User: The target is the ArnR1-like winged helix-turn-helix domain-containing protein from Nitrososphaerota. Both chains are numbered sequentially along the sequences shown.
Target sequence: MKPYRSRLKIVLDILTAISEESGKVSKILLYANLSYDRLMKYLNELLEKGLIEEEMGEYRLTEKGYRFLEELRRAEKLAEAFGFKF
Starting nanobody sequence: EVQLQASGGGFVQPGGSLRLSCAASGSISYFADIGWFRQAPGKEREFVSAIEVGSSGDSYYADSVKGRFTISRDNSKNTVYLQMNSLRAEDTATYYCAPVTPRYYDGGKAYWGQGTQVTVSS

Predicted starting complex, target first:
């Protein structure tokens, strides 16, 4: 059993925080339970991949980001049904 | 460009209190939010607390400090404060204040400054 979250689980948590709670970095930090430096690296990657966008210092999911989040949630649920974790 | 400077650190015994100050060189309304971060040697910089500088004034805390630390602001002094109570050895770190919102963040030394040292030890 891994002592920490996989990269995909971290991405899932970040996208969930943005979609369900807030696009403000301070709130994303709280919900995603990451160090500041690590969160900023993930946010930059998600921006580059077009999964999120930034406006006036806040993040939000793009349409592509929402689709990706939905597919990640389906994949996580399927994996858990067979006893695997992200 | 508005600069932020942290001060008010010191040596304190476990259970003690300190108040940190984050003074801006201009209006703090230049920022969307201002946060406190801390870094112990060999560790990554972690989020401590943040306050929105707009009309809401909402504040947020990392779980490790919730109930012990209080962030506040004084617009007339362009200053944000961190009241730290019930201090523990684990709170020992260099404390920095900086904008949390990345549009001003460069990752460079200009936004972090020198910080202020907080040492909690018996």
All structures and binding outcomes discussed here come from computation; none has been measured. The first variant changes four residues in CDR3, the nanobody's third binding loop: Thr101Leu/Pro102Tyr/Arg103Trp/Tyr105Ile. How does it fare?

Advisor: Computed binding goes down, so the starting design stays the best design so far. In that design, binder Pro102 packs against target Val25, Met40 and Tyr59, Thr101 against Gly57, and Tyr105 against Tyr36, while Arg103 only grazes Glu54. For the variant, the model finds no dependable placement, so its new contacts can't be read. One likely factor is size, since Tyr102 and Trp103 are much bulkier than what they replace, but four substitutions together can't be separated.

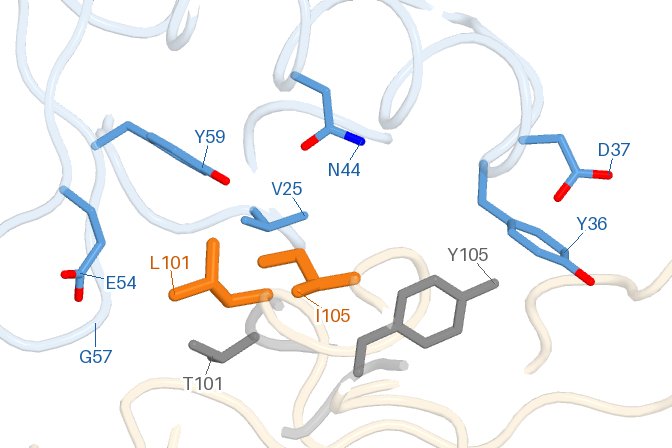
Thr101Leu and Tyr105Ile, with the old side chains in gray, the new ones in orange and target residues, including Tyr36, Gly57 and Tyr59, in blue. Throughout, dashed lines are the polar contacts of just the one model drawn; only those that persist from model to model count as bonds in the text.

User: What about two smaller changes in the same loop, Val100Thr/Pro102Asn?

Advisor: This variant is also disfavored by the calculation, and neither substitution is kept. Val100 packs on target Val25 and Ser26, and its backbone hydrogen-bonds to Tyr36; Pro102 sits against Val25, Met40 and Tyr59. With Thr100 and Asn102, the predicted pose is too uncertain to interpret. Both substitutions put polar groups where the binder had been meeting a largely nonpolar surface, which probably hurts.

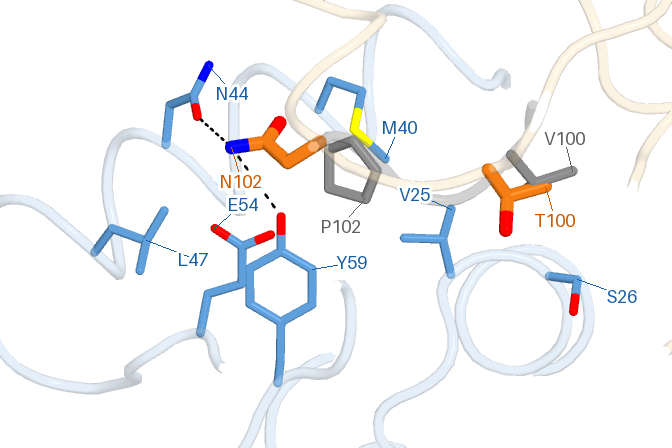
Val100Thr and Pro102Asn near target residues Val25, Ser26, Met40 and Tyr59.

User: Next comes Glu52Asp/Val100Leu, pairing a change in CDR2, the second loop, with one in CDR3.

Advisor: That brings a predicted gain, and Asp52 and Leu100 are carried forward. Glu52 packs on target Lys24, whereas Asp52 forms a salt bridge with it. Leu100 still covers Val25 and Ser26 and now packs on Tyr36 too, in place of the backbone hydrogen bond Val100 made there. Elsewhere, binder Glu44 loses its contact with Ser35, while Pro99 gains a backbone hydrogen bond to Tyr36. A larger aliphatic side chain at 100 and a firm charge pair at 52 both look helpful, though the variant doesn't show which matters more.

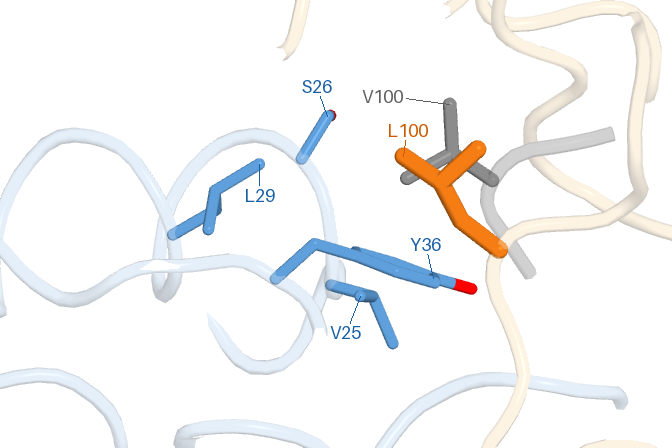
Val100Leu beside target residues Val25, Ser26, Leu29 and Tyr36.

User: If a bigger residue suits position 100, does Ser55Tyr/Leu100Trp go further? Position 55 is in CDR2.

Advisor: It doesn't: a large predicted loss, and the variant is dropped. Leu100 packs on target Val25, Ser26 and Tyr36, and Ser55 lies at the edge, only brushing Lys24. The model can't place the variant reliably. Trp100 may simply be too large for the space leucine fills, but Tyr55 arrives with it and could share the blame.

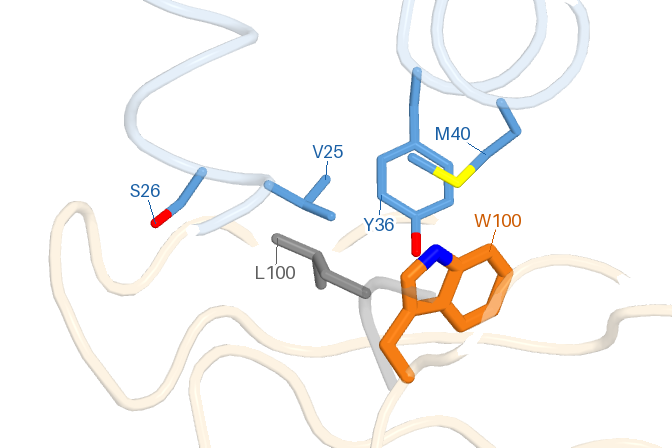
Leu100Trp near target residues Val25, Ser26, Tyr36 and Met40.

User: Phenylalanine is smaller than tryptophan. What does Leu100Phe/Tyr111Arg do, with both positions in CDR3?

Advisor: Computed binding falls sharply, and the best design so far is unchanged. Leu100 holds the same nonpolar contacts as before, and Tyr111 both packs on target Tyr36 and hydrogen-bonds to it. The variant has no trustworthy pose. Replacing an aromatic ring with a charged, flexible arginine plausibly weakens the meeting with Tyr36, yet Phe100 can't be cleared from this result.

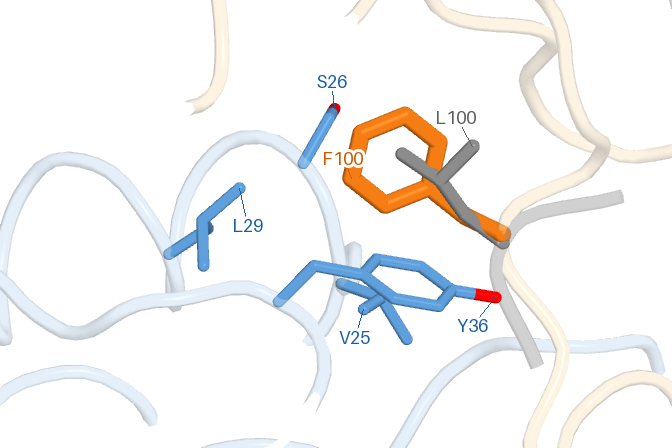
Leu100Phe near target residues Val25, Ser26, Leu29 and Tyr36.

User: The next variant spans all three loops: Asp33Tyr in CDR1, Ala50His and Asp52Glu in CDR2, and Tyr105Trp in CDR3. What is the result?

Advisor: Asp33Tyr/Ala50His/Asp52Glu/Tyr105Trp is predicted to be strongly deleterious, and none of it is retained. Asp33's side chain hydrogen-bonds to target Ser26, at both its backbone and its side chain. Asp52 is paired with Lys24, Ala50 lightly touches Ser26, and Tyr105 packs on Tyr36, Asp37 and Met40 while hydrogen-bonding to Asp37. No reliable contacts emerge for the replacements. Losing the acid at 33 is a plausible cause, though the others may contribute.

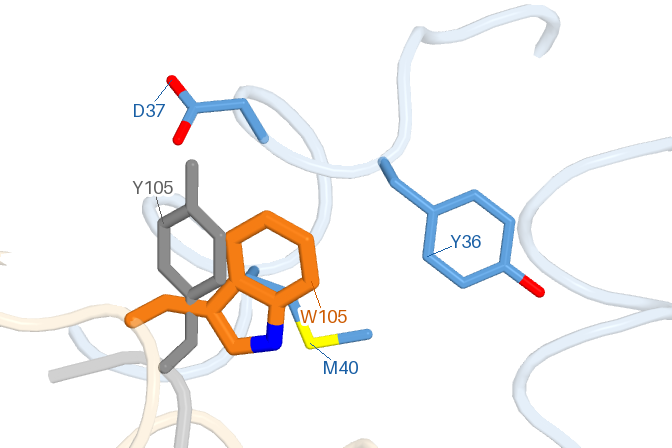
Tyr105Trp near target residues Tyr36, Asp37 and Met40.

User: Suppose the acid at 33 is kept but lengthened: Asp33Glu/Ile34Val/Thr101Asp/Pro102Leu, two changes in CDR1 and two in CDR3.

Advisor: This one is a large predicted gain, and all four substitutions are carried forward. Glu33's side chain now hydrogen-bonds to the backbone of target Val25 as well as to Ser26, and packs on Ser26. Leu102 packs on Met40, Leu43, Asn44 and Tyr59, giving up the backbone hydrogen bond Pro102 made to Asn44. Thr101's backbone hydrogen bond to Tyr36 disappears, and Asp101 sits near the like-charged Glu54. Position 34 has no steady target contact in either form. Longer reach at 33 and a flexible aliphatic chain at 102 probably outweigh the unfavorable charge at 101, but the four aren't tested apart.

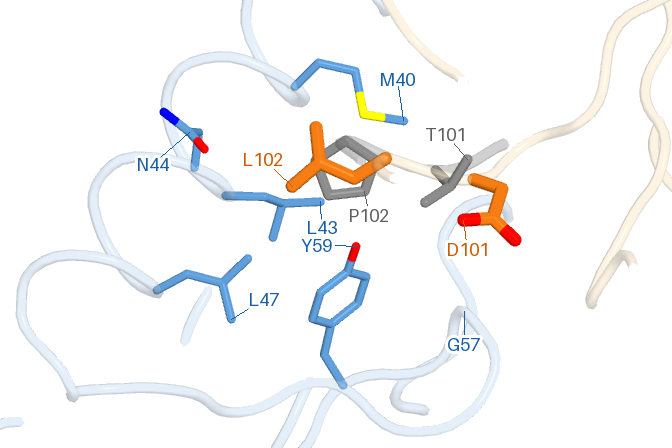
Pro102Leu and Thr101Asp near target residues Met40, Leu43, Asn44, Gly57 and Tyr59.

User: From there, how does Asp52Asn/Leu100Phe do?

Advisor: Much worse, by the calculation, so Asp52 and Leu100 stay. Here the pose can be read. Asn52 loses the salt bridge to target Lys24, along with Asp52's proximity to the like-charged Glu58. Phe100 keeps Val25, Ser26 and Tyr36 and adds Leu29, so more packing at 100 doesn't rescue the variant. The missing charge pair is the clearer suspect, although Phe100 has now accompanied two large losses.

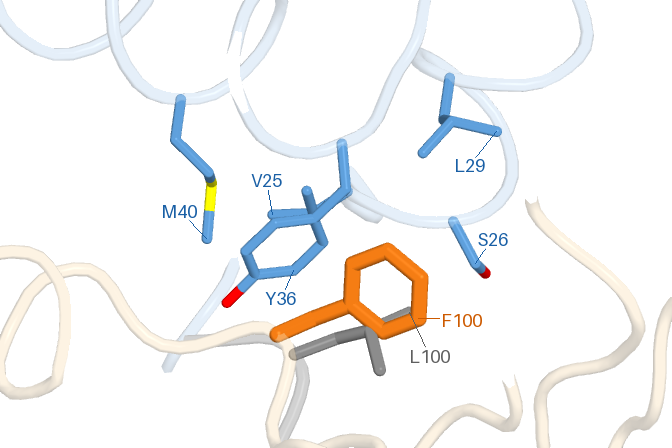
Leu100Phe near target residues Val25, Ser26, Leu29, Tyr36 and Met40.

User: Now Arg103Lys/Ala110Asn, both in CDR3. Does a different basic residue at 103 matter?

Advisor: It is predicted to be neutral, and the best design so far stands. Arg103 has a salt bridge with target Glu54 and packs on Met56; Lys103 holds neither contact steadily. Position 110 has no steady target contact before or after. Arg103's contacts, then, may add little to computed binding, perhaps because they lie in flexible, charged surroundings.

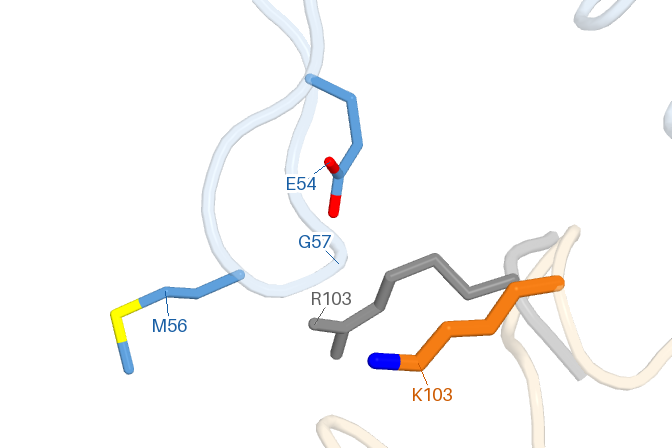
Arg103Lys near target residues Glu54, Met56 and Gly57.

User: What happens with Glu33Gly/Ser56Ala/Pro99Gly/Leu100Lys, which touches every loop?

Advisor: The prediction is a severe loss, and the variant is set aside. Glu33 supplies side-chain hydrogen bonds to target Val25 and Ser26, while Leu100 packs on Val25, Ser26 and Tyr36. Ser56 and Pro99 make only faint contact, with Lys24 and Tyr36 respectively. The variant has no settled placement. Gly33 has no side chain to make those hydrogen bonds, and Lys100 brings charge to a mostly nonpolar contact; either could plausibly do damage.

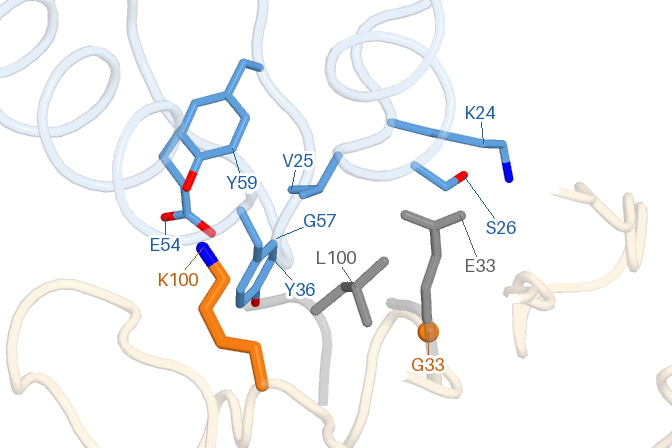
Leu100Lys and Glu33Gly, with the variant laid onto the earlier design's pose, near target residues Lys24, Val25, Ser26 and Tyr36.

User: Consider Asp52Gly/Gly57Ser in CDR2 together with Arg103Lys/Gly107Arg in CDR3.

Advisor: Asp52Gly/Gly57Ser/Arg103Lys/Gly107Arg gives a predicted loss, and the best design so far keeps its place. Gly52 ends the salt bridge with target Lys24, and Lys103 again loses Glu54 and Met56. Positions 57 and 107 have no steady target contact in either form. Asp101 gains packing on Gly57 and a hydrogen bond to Tyr59, which evidently isn't enough. Since Arg103Lys appears in a neutral variant earlier, the lost charge at 52 is the likelier cause, not a proven one.

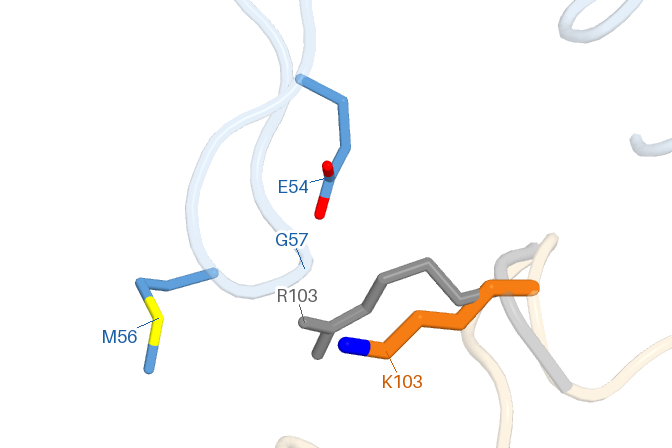
Arg103Lys near target residues Glu54, Met56 and Gly57.

User: And Glu33Ile/Tyr111Trp, one change in CDR1 and one in CDR3?

Advisor: Strongly disfavored by the calculation; Glu33 and Tyr111 remain. Glu33's hydrogen bonds to target Val25 and Ser26 are beyond the reach of isoleucine's nonpolar side chain, which probably counts against it. Tyr111 packs on and hydrogen-bonds to Tyr36, and what Trp111 does instead is unclear, because the model doesn't commit to a pose.

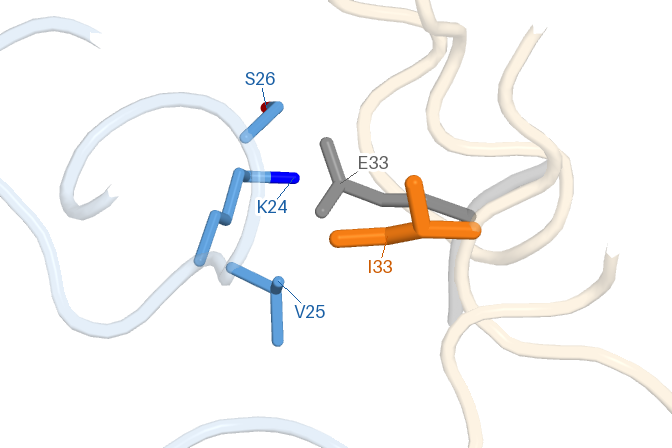
Glu33Ile, with the variant laid onto the earlier design's pose, near target residues Lys24, Val25 and Ser26.

User: Asp101 sits near a target acid. What does Asp101Met/Tyr111Leu, both in CDR3, change?

Advisor: Computed binding is essentially unchanged, and neither substitution is adopted. Met101 removes the like-charge approach to target Glu54 and packs on Gly57. Leu111 merely skims Tyr36, losing the packing and hydrogen bond that Tyr111 provides. A benefit at 101 might be offsetting a cost at 111, but the pair can't confirm that.

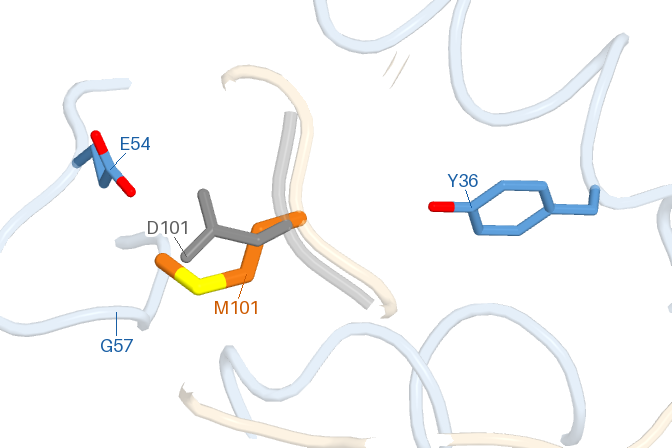
Asp101Met near target residues Tyr36, Glu54 and Gly57.

User: Try Ser55Arg in CDR2 with Asp106Leu in CDR3. Neither original residue has a steady target contact.

Advisor: The variant shows a predicted gain, so Arg55 and Leu106 join the best design so far. Leu106 now packs on target Asn44, while Arg55 still has no steady contact. Some contacts also go: Phe47 leaves Ser26, and Arg103 loses its salt bridge with Glu54. Exchanging a charged residue for an aliphatic one at 106 offers a plausible reason, but the contacts can't rule out a part for Arg55.

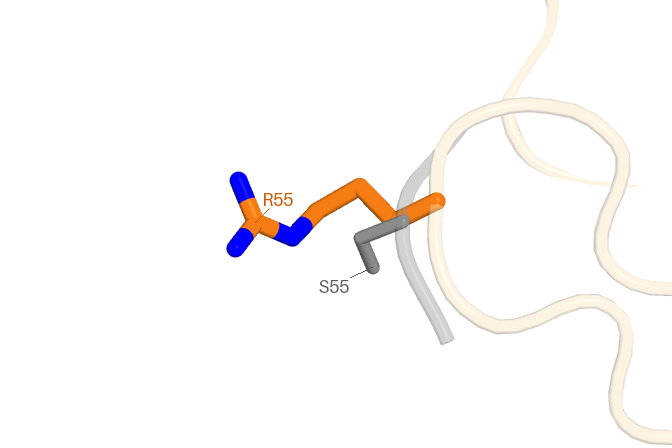
Ser55Arg, with no target residue close enough to be drawn.

User: Does Tyr111 need its hydroxyl? The variant is Asp58Asn/Tyr111Phe, with position 58 in CDR2.

Advisor: Computed binding drops, and both original residues stay. Phe111 still packs on target Tyr36 but can't make the hydrogen bond, which is the visible difference. Position 58 has no steady target contact either way. The lost hydroxyl may explain the result, though Leu111 also lacked it in a neutral variant, so the case is open.

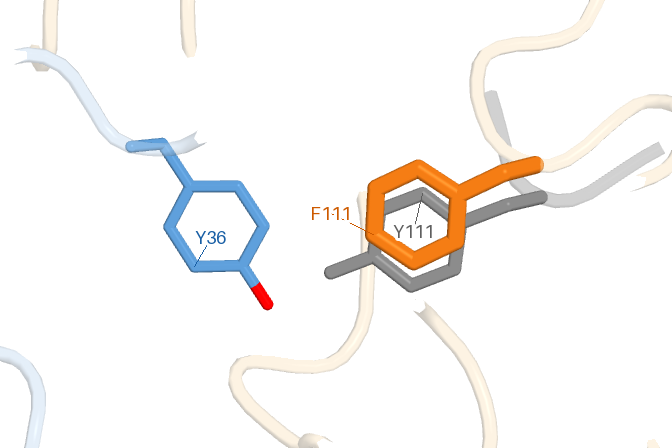
Tyr111Phe beside target residue Tyr36.

User: Now four changes in CDR3: Leu100Ile/Asp101His/Leu102Ile/Tyr111Phe. Can branched side chains replace the leucines?

Advisor: This variant is predicted to be deleterious, and the leucines are kept. The whole pose shifts. Ile100 keeps target Val25 and Tyr36 but loses Ser26; Ile102 trades Leu43 for Leu47 while holding Met40 and Asn44. His101 gains a hydrogen bond to Glu54 and packs on Glu54, Met56 and Gly57, yet Phe111 loses steady contact altogether. Isoleucine's different shape may fit less well, but the shift makes any single cause uncertain.

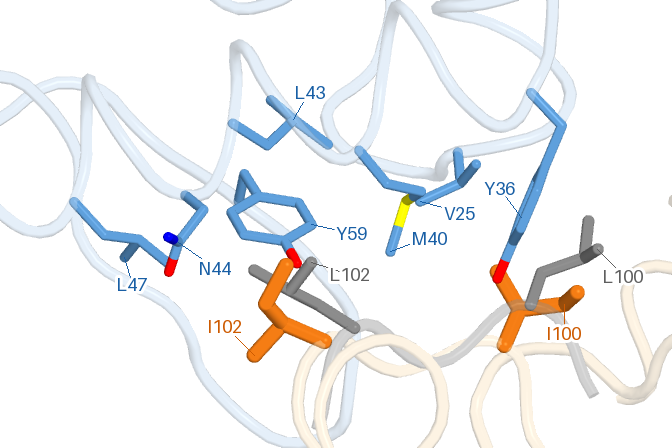
Leu102Ile and Leu100Ile near target residues Val25, Tyr36, Met40, Leu43, Asn44 and Leu47.

User: What about adding positive charge with Tyr30Arg in CDR1 and Gly107Arg in CDR3?

Advisor: No real change is predicted for Tyr30Arg/Gly107Arg, and the best design so far is kept. Neither position has a steady target contact before or after, which fits the flat result: both arginines probably stay largely in solvent.

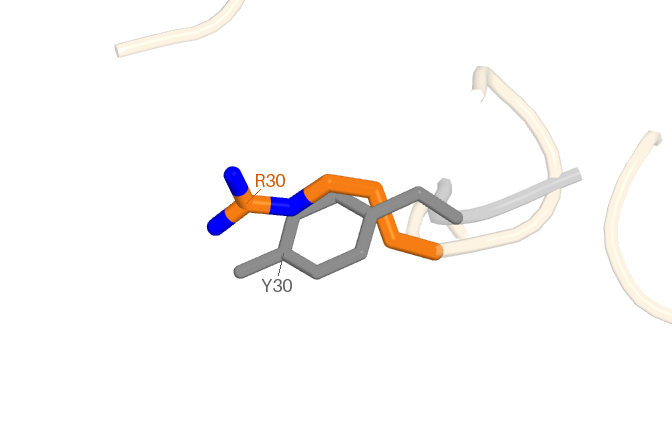
Tyr30Arg, with no target residue close enough to be drawn.

User: And Tyr30Arg with Gly57Ser in CDR2?

Advisor: Again neutral in the calculation, so neither is taken up. Both positions remain without steady target contact. Elsewhere, Arg103 regains its salt bridge with target Glu54, and Asp52 is no longer close to Glu58. That these shifts leave computed binding level suggests that they matter little here.

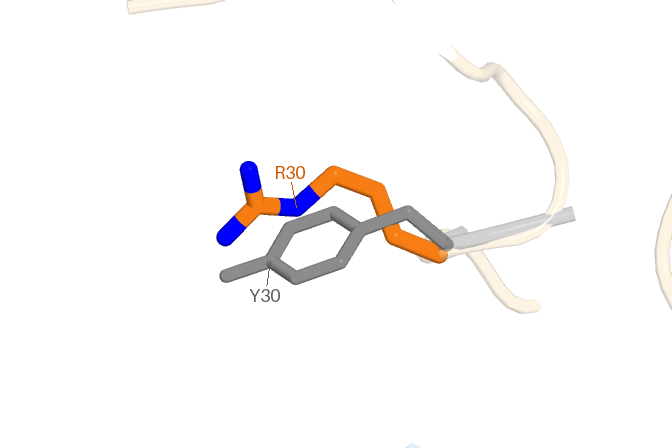
Tyr30Arg, with no target residue close enough to be drawn.

User: Which design stands at the end?

Advisor: The best overall is the one with Ser55Arg/Asp106Leu added to the earlier gains. It is predicted to bind far better than the starting design, with a confidently modelled interface.
Final nanobody sequence: EVQLQASGGGFVQPGGSLRLSCAASGSISYFAEVGWFRQAPGKEREFVSAIDVGRSGDSYYADSVKGRFTISRDNSKNTVYLQMNSLRAEDTATYYCAPLDLRYYLGGKAYWGQGTQVTVSS

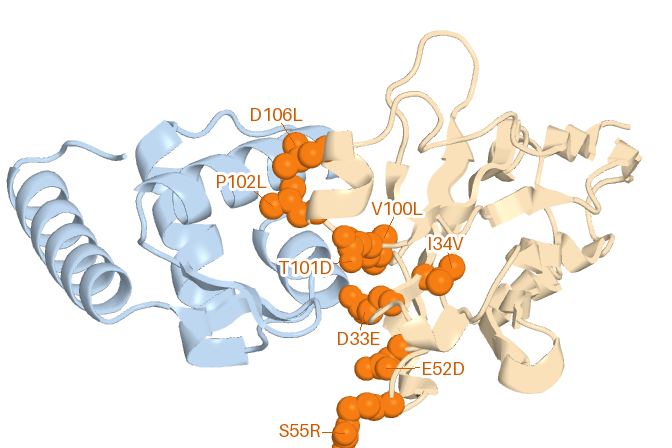
The whole final complex, with the target in pale blue, the binder in pale orange and the side chains that differ from the start as orange spheres.

User: So what does this target want from a binder?

Advisor: The predictions favor an acid at binder position 33, ideally glutamate, to hydrogen-bond with target Val25 and Ser26; tyrosine, glycine and isoleucine there all accompany large losses. At 52, they favor aspartate paired with Lys24. Glutamate, asparagine and glycine all appear in weaker variants, though never alone.

In CDR3, leucine is the best choice seen at 100, against Val25, Ser26 and Tyr36. Polar, charged, aromatic and branched replacements all come with losses, again alongside other changes. Leucine also suits 102, facing Met40, Leu43 and Asn44, and probably 106, beside Asn44. Tyrosine is the safer choice at 105 and 111, where it meets Tyr36, though the neutral variant with Leu111 leaves the need at 111 less certain.

Positions 30, 57 and 107 look tolerant, and the salt bridge from Arg103 to Glu54 seems dispensable. What the predictions advise against is bulk or charge at 100, and giving up the acids at 33 and 52 for extra packing elsewhere.